A tryptophan on a short helix is the landmark of the site addressed here, on an IS630 family transposase from Streptomycetaceae. Nonpolar side chains lie near it, and several arginines line the site's edges. The binder is a helical miniprotein of 66 residues.

Target sequence: MCDLYRDPPEGAVVLSIDEKTAIAARARRHPGRPARPGEPAREEFEYRRRGTASLVAALDVRTGEVLTEIIARNDAATFTAFLDQLDTAIAPDQDIHVVLDNGSSHTAKHTKAWLADHSCWHVHWTPPHASWLNQIELFFSVLTRRVLRNGDFSSRNDLIDKLESYVIGRNETAKPYRWTYDGSPLKTA

Starting binder sequence: SPDEELRRIIEETYERASRAKNLEEFDRIPDELFAYVKAAGTEEAVRIWLEYLPAFLRLYAEYARQ

All structures and binding changes come from a computational model's assessment of each variant, and none is measured. In the starting complex, the binder's second and third helices surround target Trp132 and cover Leu138. Each step mutates the best design so far and is compared with it.

Step 1 tests R47M, after which predicted affinity stands about level with that of the starting design. Binder Arg47, in the third helix, rests against target Lys175 and Tyr177, whereas methionine only grazes Lys175 and Pro176. The salt bridge from binder Glu51 to target Arg178 also disappears, so neither interaction seems indispensable. The mutation is not retained.

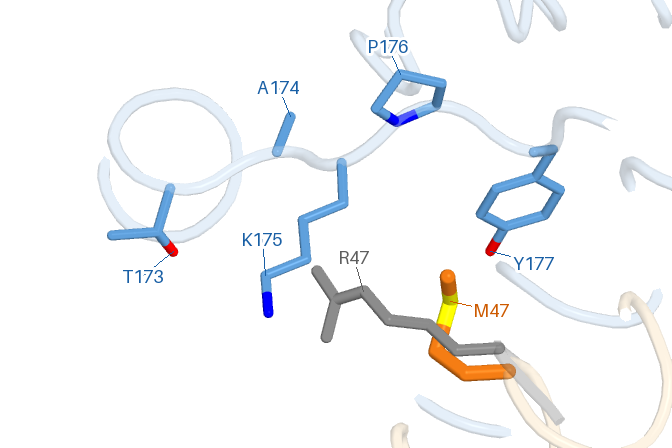
R47M near target Lys175, Pro176 and Tyr177, with the old side chain in gray, the new one in orange and target residues in blue. Here and below, any dashes link polar atoms that lie close in one sampled model; the discussion ignores those that don't recur across predictions.

In step 2, D31T/K38D/Y52H probably leaves the binder holding the target less tightly. Binder Asp31, in the second helix, hydrogen-bonds to target Ser131 and to the backbone of Ser131 and Trp132; threonine makes none of these bonds. Binder Asp38 gains a hydrogen bond to target Ser141 but gives up the lysine's salt bridge to Glu137, while His52 keeps the tyrosine's contact with target Leu186. The lost polar pairings are a plausible cause, and the set is dropped.

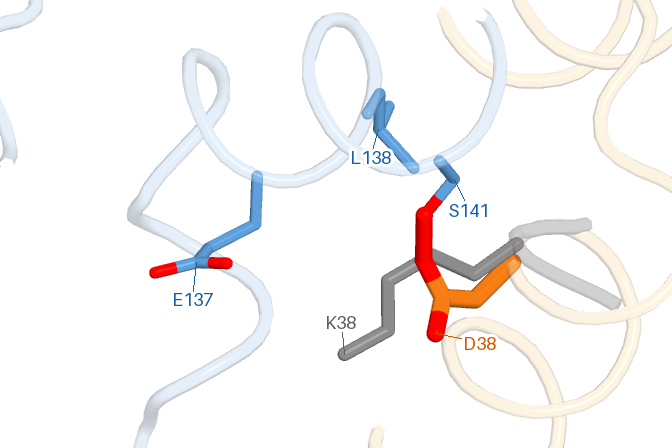
K38D beside target Glu137, Leu138 and Ser141.

Following D31Y in step 3, modelled binding is reduced. The tyrosine only brushes target Ser131 and Trp132, and the aspartate's hydrogen bonds are gone. Backbone groups at the start of a helix usually pair well with a compact polar side chain, a role that a long aromatic one seems unable to fill. Asp31 stays.

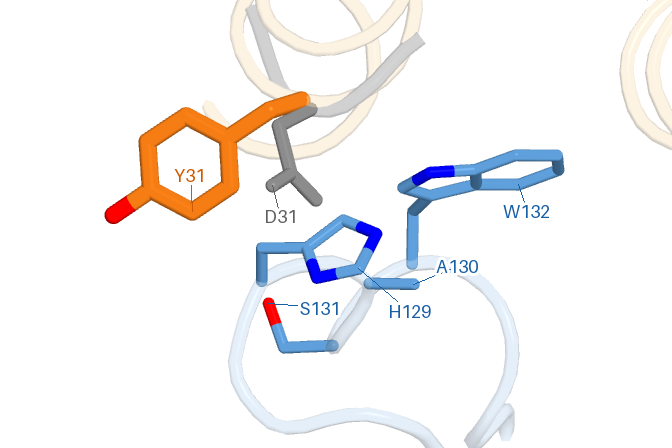
D31Y with target His129, Ala130, Ser131 and Trp132.

Step 4 evaluates A40L/R47Q, and this binder is predicted to bind about as strongly as the best design so far. Position 40, at the end of the binder's second helix, hydrogen-bonds to target Arg145 through its backbone, which leucine does as well as alanine. Binder Gln47 loses the arginine's contacts with target Lys175 and Tyr177 and finds no lasting replacement. Neither mutation is carried into the next step.

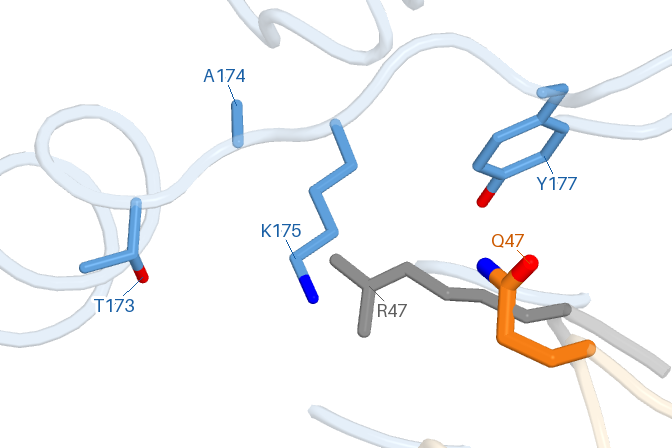
R47Q near target Thr173, Ala174, Lys175 and Tyr177.

For step 5, E43D/A61G, the computed verdict is detrimental. Binder Glu43, early in the third helix, lies against target Val142 and pairs with Arg170; the shorter aspartate pairs with Arg146 instead. Binder Gly61 loses the alanine's contact with target Cys2, and glycine also tends to destabilize helices. Either mutation could be responsible, and the pair is set aside.

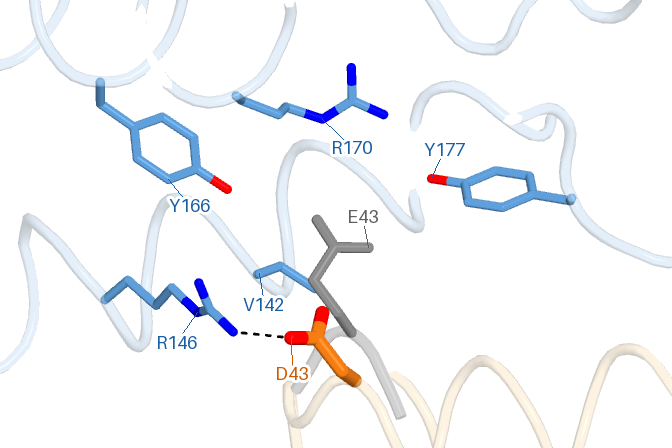
E43D among target Val142, Arg146, Tyr166, Arg170 and Tyr177.

Predicted affinity after D31Q, in step 6, is about level with that of the best design so far. Glutamine reproduces the aspartate's hydrogen bonds to target Ser131 and Trp132 and also leans on the tryptophan. The bonding pattern therefore appears to matter more than the negative charge. With no clear gain, the design is unchanged.

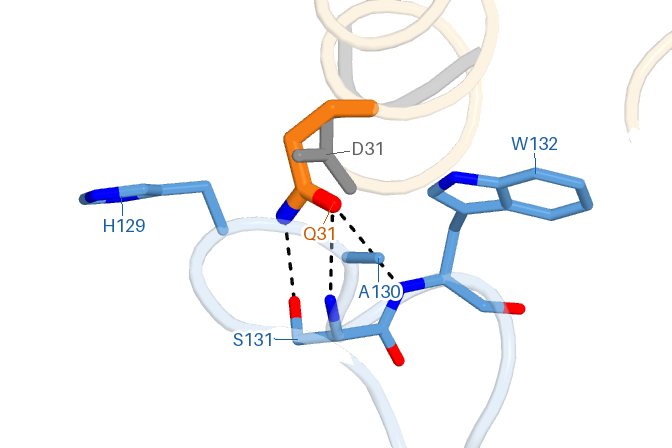
D31Q beside target His129, Ala130, Ser131 and Trp132.

Step 7 introduces K38Y/L50D, which probably leaves the binder much more weakly attached. Binder Tyr38 forfeits the salt bridge to target Glu137 but lies against Glu137, Phe140 and Ser141. Binder Leu50, in the middle of the third helix, contacts target Gln135, Leu138 and Tyr177, and aspartate holds none of them. A charge on this largely nonpolar patch is the likelier cost, though the two mutations are not separated. Both are discarded.

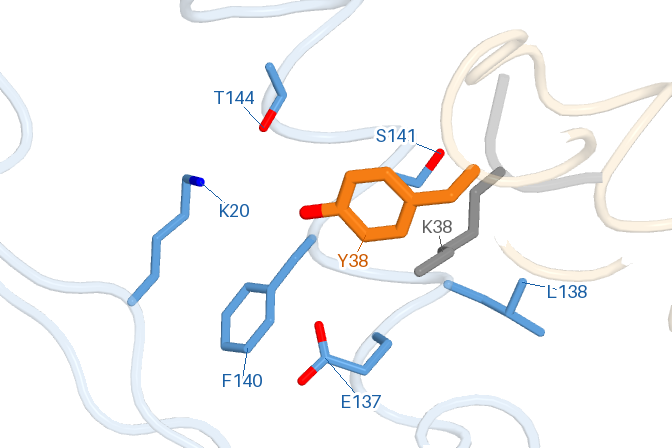
K38Y with target Glu137, Leu138, Phe140 and Ser141.

Following L57K in step 8, predicted binding is reduced. Binder Leu57, farther along the third helix, nestles among target Cys2, Tyr5, Arg6 and Trp132. Lysine keeps Tyr5 and Trp132 and reaches Leu133, but loses the other two. A positive charge presumably suits these nonpolar neighbours and the nearby arginine poorly, and leucine remains.

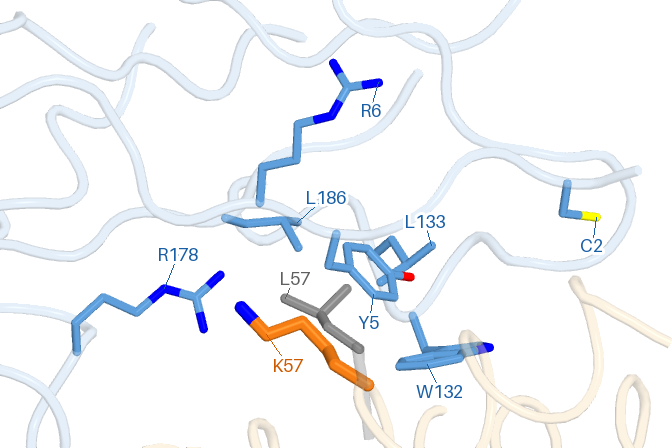
L57K among target Cys2, Tyr5, Arg6, Trp132 and Leu133.

Step 9 evaluates G41L/T42W/R58N, a binder expected to bind far more weakly than the best design so far. Binder Gly41 and Thr42, in the loop between the second and third helices, only skim the target near Val142 and Arg145, and their bulky replacements form no firm contacts. Binder Asn58 keeps the arginine's hydrogen bond to the backbone of target Gly183 and adds one to Arg6. These local contacts do not explain so large a loss, though a strained loop might. The set is dropped.

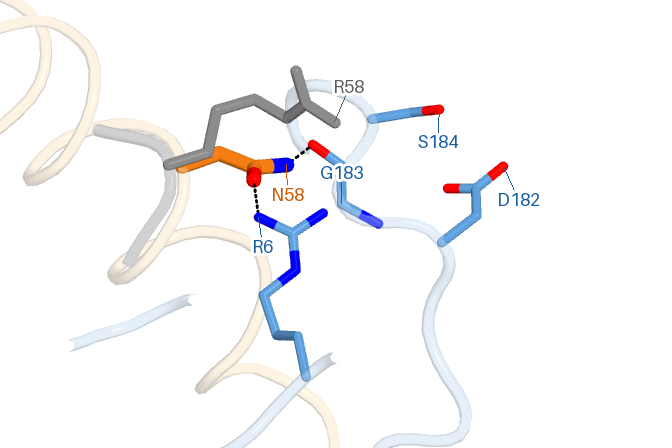
R58N near target Arg6, Asp182, Gly183 and Ser184.

Step 10 examines R47Q alone, and the modelled effect is detrimental. Glutamine again lets go of target Lys175 and Tyr177, and binder Glu43 switches from target Arg170 to Arg146. Since methionine also gives up most of this contact without penalty, the lost packing is an incomplete explanation. Comparison with step 4 suggests that A40L offsets the loss there. Arg47 stays.

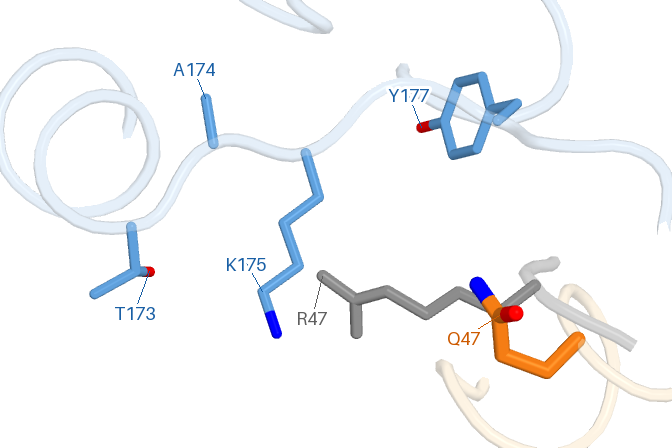
R47Q alongside target Thr173, Ala174, Lys175 and Tyr177.

Predicted affinity after Y14G/L57R, in step 11, stands far below that of the best design so far. Glycine removes the contact that Tyr14, in the binder's first helix, makes with target Pro185 and Leu186. Binder Arg57 leaves target Trp132 and sits close to the like charge of Arg6. The binder shifts on the target, and its Asp31 loses its bonds to the target backbone. The result agrees with step 8, although the glycine may contribute, and neither mutation is kept.

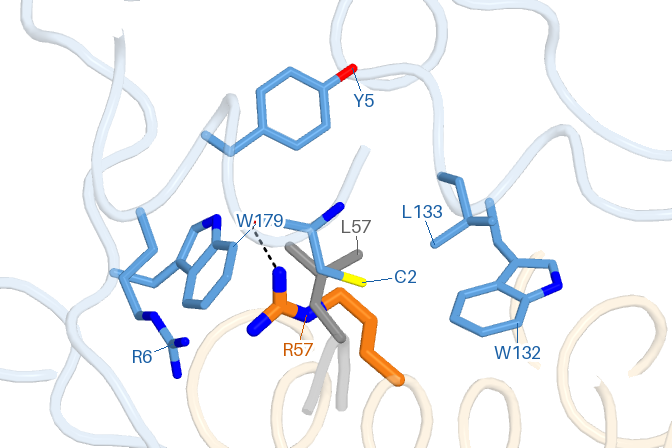
L57R among target Cys2, Arg6, Trp132, Leu133 and Trp179.

In step 12, E51H/A61D probably loosens the binder's hold. Binder His51 trades the salt bridge with target Arg178 for a hydrogen bond to Thr180 and contact with Tyr181. Binder Asp61 loses touch with target Cys2. Because the same bridge vanishes harmlessly in step 1, suspicion falls somewhat more on position 61. The pair is not retained.

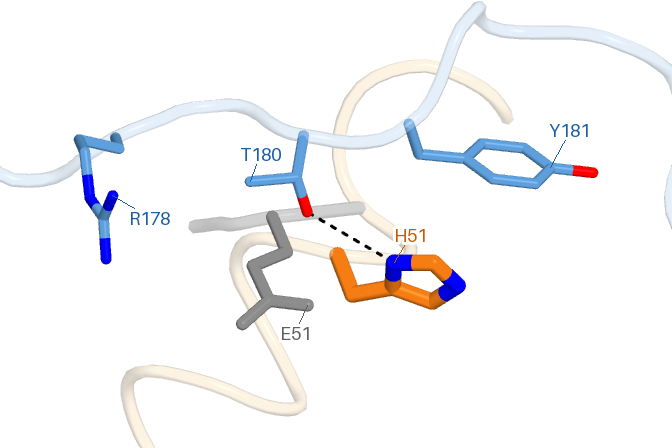
E51H near target Arg178, Thr180 and Tyr181.

Following D31N in step 13, modelled binding is enhanced. Asparagine preserves the hydrogen bonds to target Ser131 and Trp132 and adds one to the backbone of His129. Its amide can donate as well as accept, and it seems to have the right reach, since the longer glutamine does not make the extra bond. Binder Phe34 also gains contact with target Gln135. This variant becomes the best design so far.

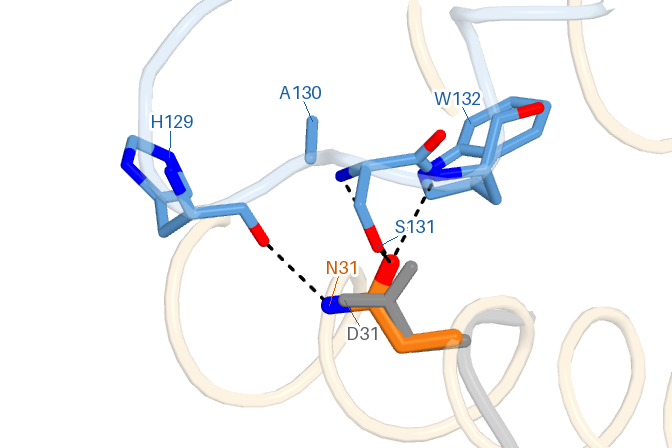
D31N with target His129, Ala130, Ser131 and Trp132.

Step 14 evaluates F34H/G41E, and this binder is predicted to bind more strongly than the best design so far. In the second helix, binder His34 touches fewer residues than phenylalanine but stays on target Trp132 and Leu138 and hydrogen-bonds to the backbone of Asn134. Where glycine offered almost nothing, binder Glu41 lies along target Ser141 and Arg145 and forms a salt bridge with Arg149. An acid is a natural match for this basic edge, but the gain cannot be apportioned. Both mutations are carried forward.

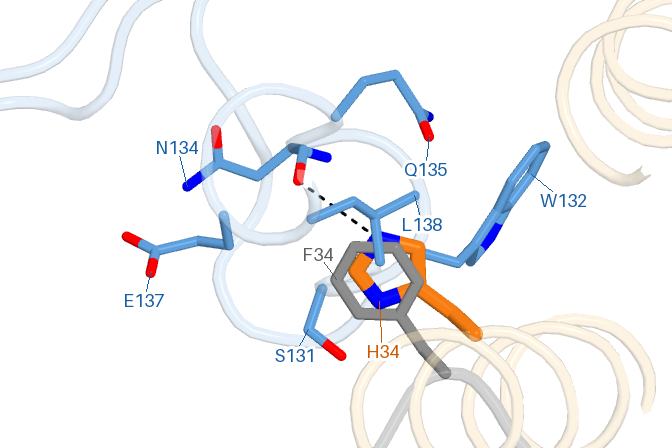
F34H among target Trp132, Asn134, Gln135, Glu137 and Leu138.

For step 15, E11Y/L50A/F56Y, the computed verdict is strongly detrimental. Binder Tyr11, in the first helix, reaches target Leu186 and Lys187, where glutamate had little contact, and Tyr56 stays on target Trp132 as phenylalanine did. Binder Ala50 keeps target Tyr177 but loses Gln135, and binder Phe26 comes off target Trp132. Thinner packing at the centre may outweigh the gains at the rim. The set is discarded.

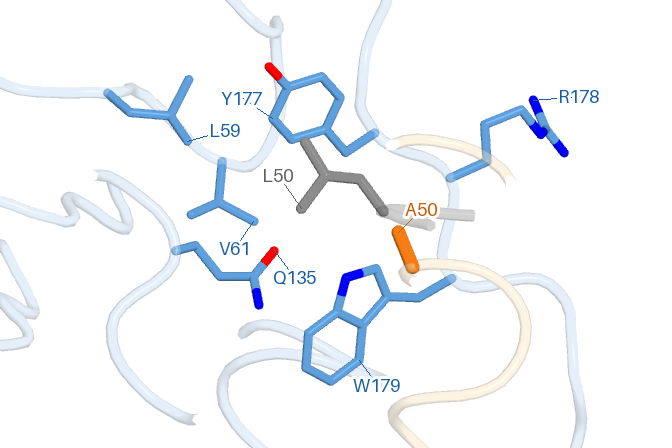
L50A near target Leu59, Val61, Gln135 and Tyr177.

Predicted affinity after E11L/N31S/R47V, in step 16, stands far below that of the best design so far. Binder Leu11 picks up target Leu186, while Val47 loses the arginine's contact with target Tyr177. Binder Ser31 still bonds to target His129 and Ser131 but misses the backbone of Ser131 and Trp132. This reduced network could account for part of the loss, and none of the three is kept.

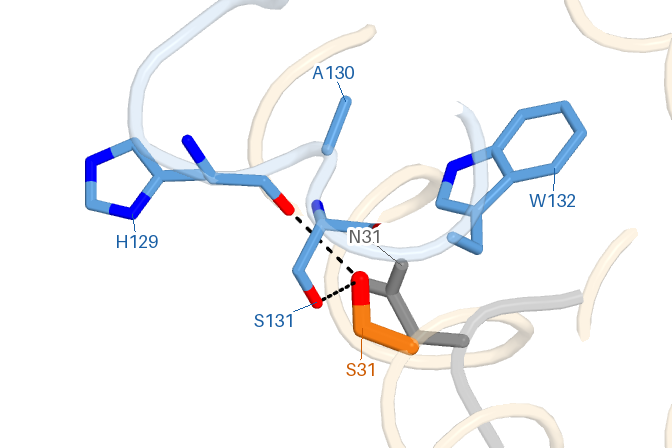
N31S beside target His129, Ala130, Ser131 and Trp132.

In step 17, P30R/E41D/L50M probably leaves the binder far less able to hold the target. The model cannot place this variant reliably, so its contacts are unknown. Beforehand, binder Pro30 rests on target Trp132, Glu41 pairs with target Arg149, and Leu50 contacts target Gln135 and Tyr177. Crowding, a shorter acid or altered packing could each be at fault. The set is dropped.

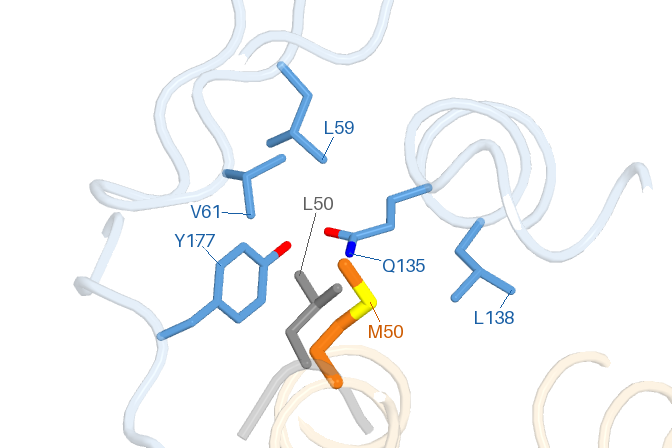
L50M with target Leu59, Val61, Gln135, Leu138 and Tyr177.

Following P30A/A40L/E43D in step 18, predicted binding is enhanced. Binder Ala30 keeps the proline's contact with target Trp132 and may suit the second helix better, while Leu40, like the alanine before it, only grazes target Arg145. Binder Asp43 gives up target Val142 but bridges both Arg146 and Arg170 and keeps the hydrogen bond to Tyr166. Binder His34 moves its hydrogen bond to target Gln135. The double salt bridge is a plausible contributor, though it is absent when E43D accompanies A61G in step 5. All three mutations are retained.

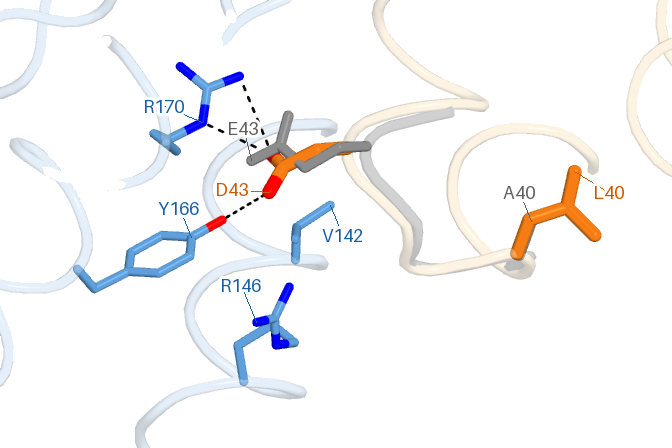
E43D and A40L with target Val142, Arg146, Tyr166 and Arg170.

The best design overall carries P30A/D31N/F34H/A40L/G41E/E43D. Its interface is modelled with confidence, and its predicted binding is far stronger than that of the starting design.

Final binder sequence: SPDEELRRIIEETYERASRAKNLEEFDRIANELHAYVKALETDEAVRIWLEYLPAFLRLYAEYARQ

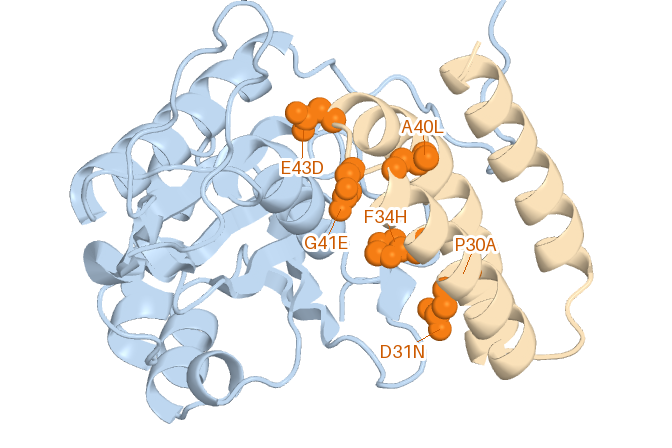
The final complex, with the target in pale blue, the binder in pale orange and side chains that differ from the start as orange spheres.

The predictions favor a binder that encloses target Trp132 with mostly nonpolar and aromatic side chains, here Phe26, Ala30, His34, Trp49, Leu53, Phe56, Leu57 and Tyr60, and that covers target Leu138 with His34, Val37, Lys38, Val46 and Trp49. They favor leucine at binder position 50, which finally rests on target Leu59 and Val61; every variant replacing it fares much worse, though always with other mutations present. At binder position 31 they favor asparagine, which bonds to the target backbone at His129, Ser131 and Trp132 and is the only gain from a lone mutation. The best variants also place acids at binder positions 41 and 43, facing target Arg149, Arg146 and Arg170.

The predictions argue against an aromatic residue at binder position 31, a positive charge at 57 and glutamine on its own at 47. With less certainty, they also disfavor a charged or small residue at 50, bulky nonpolar residues at 41 and 42, and glycine or aspartate at 61.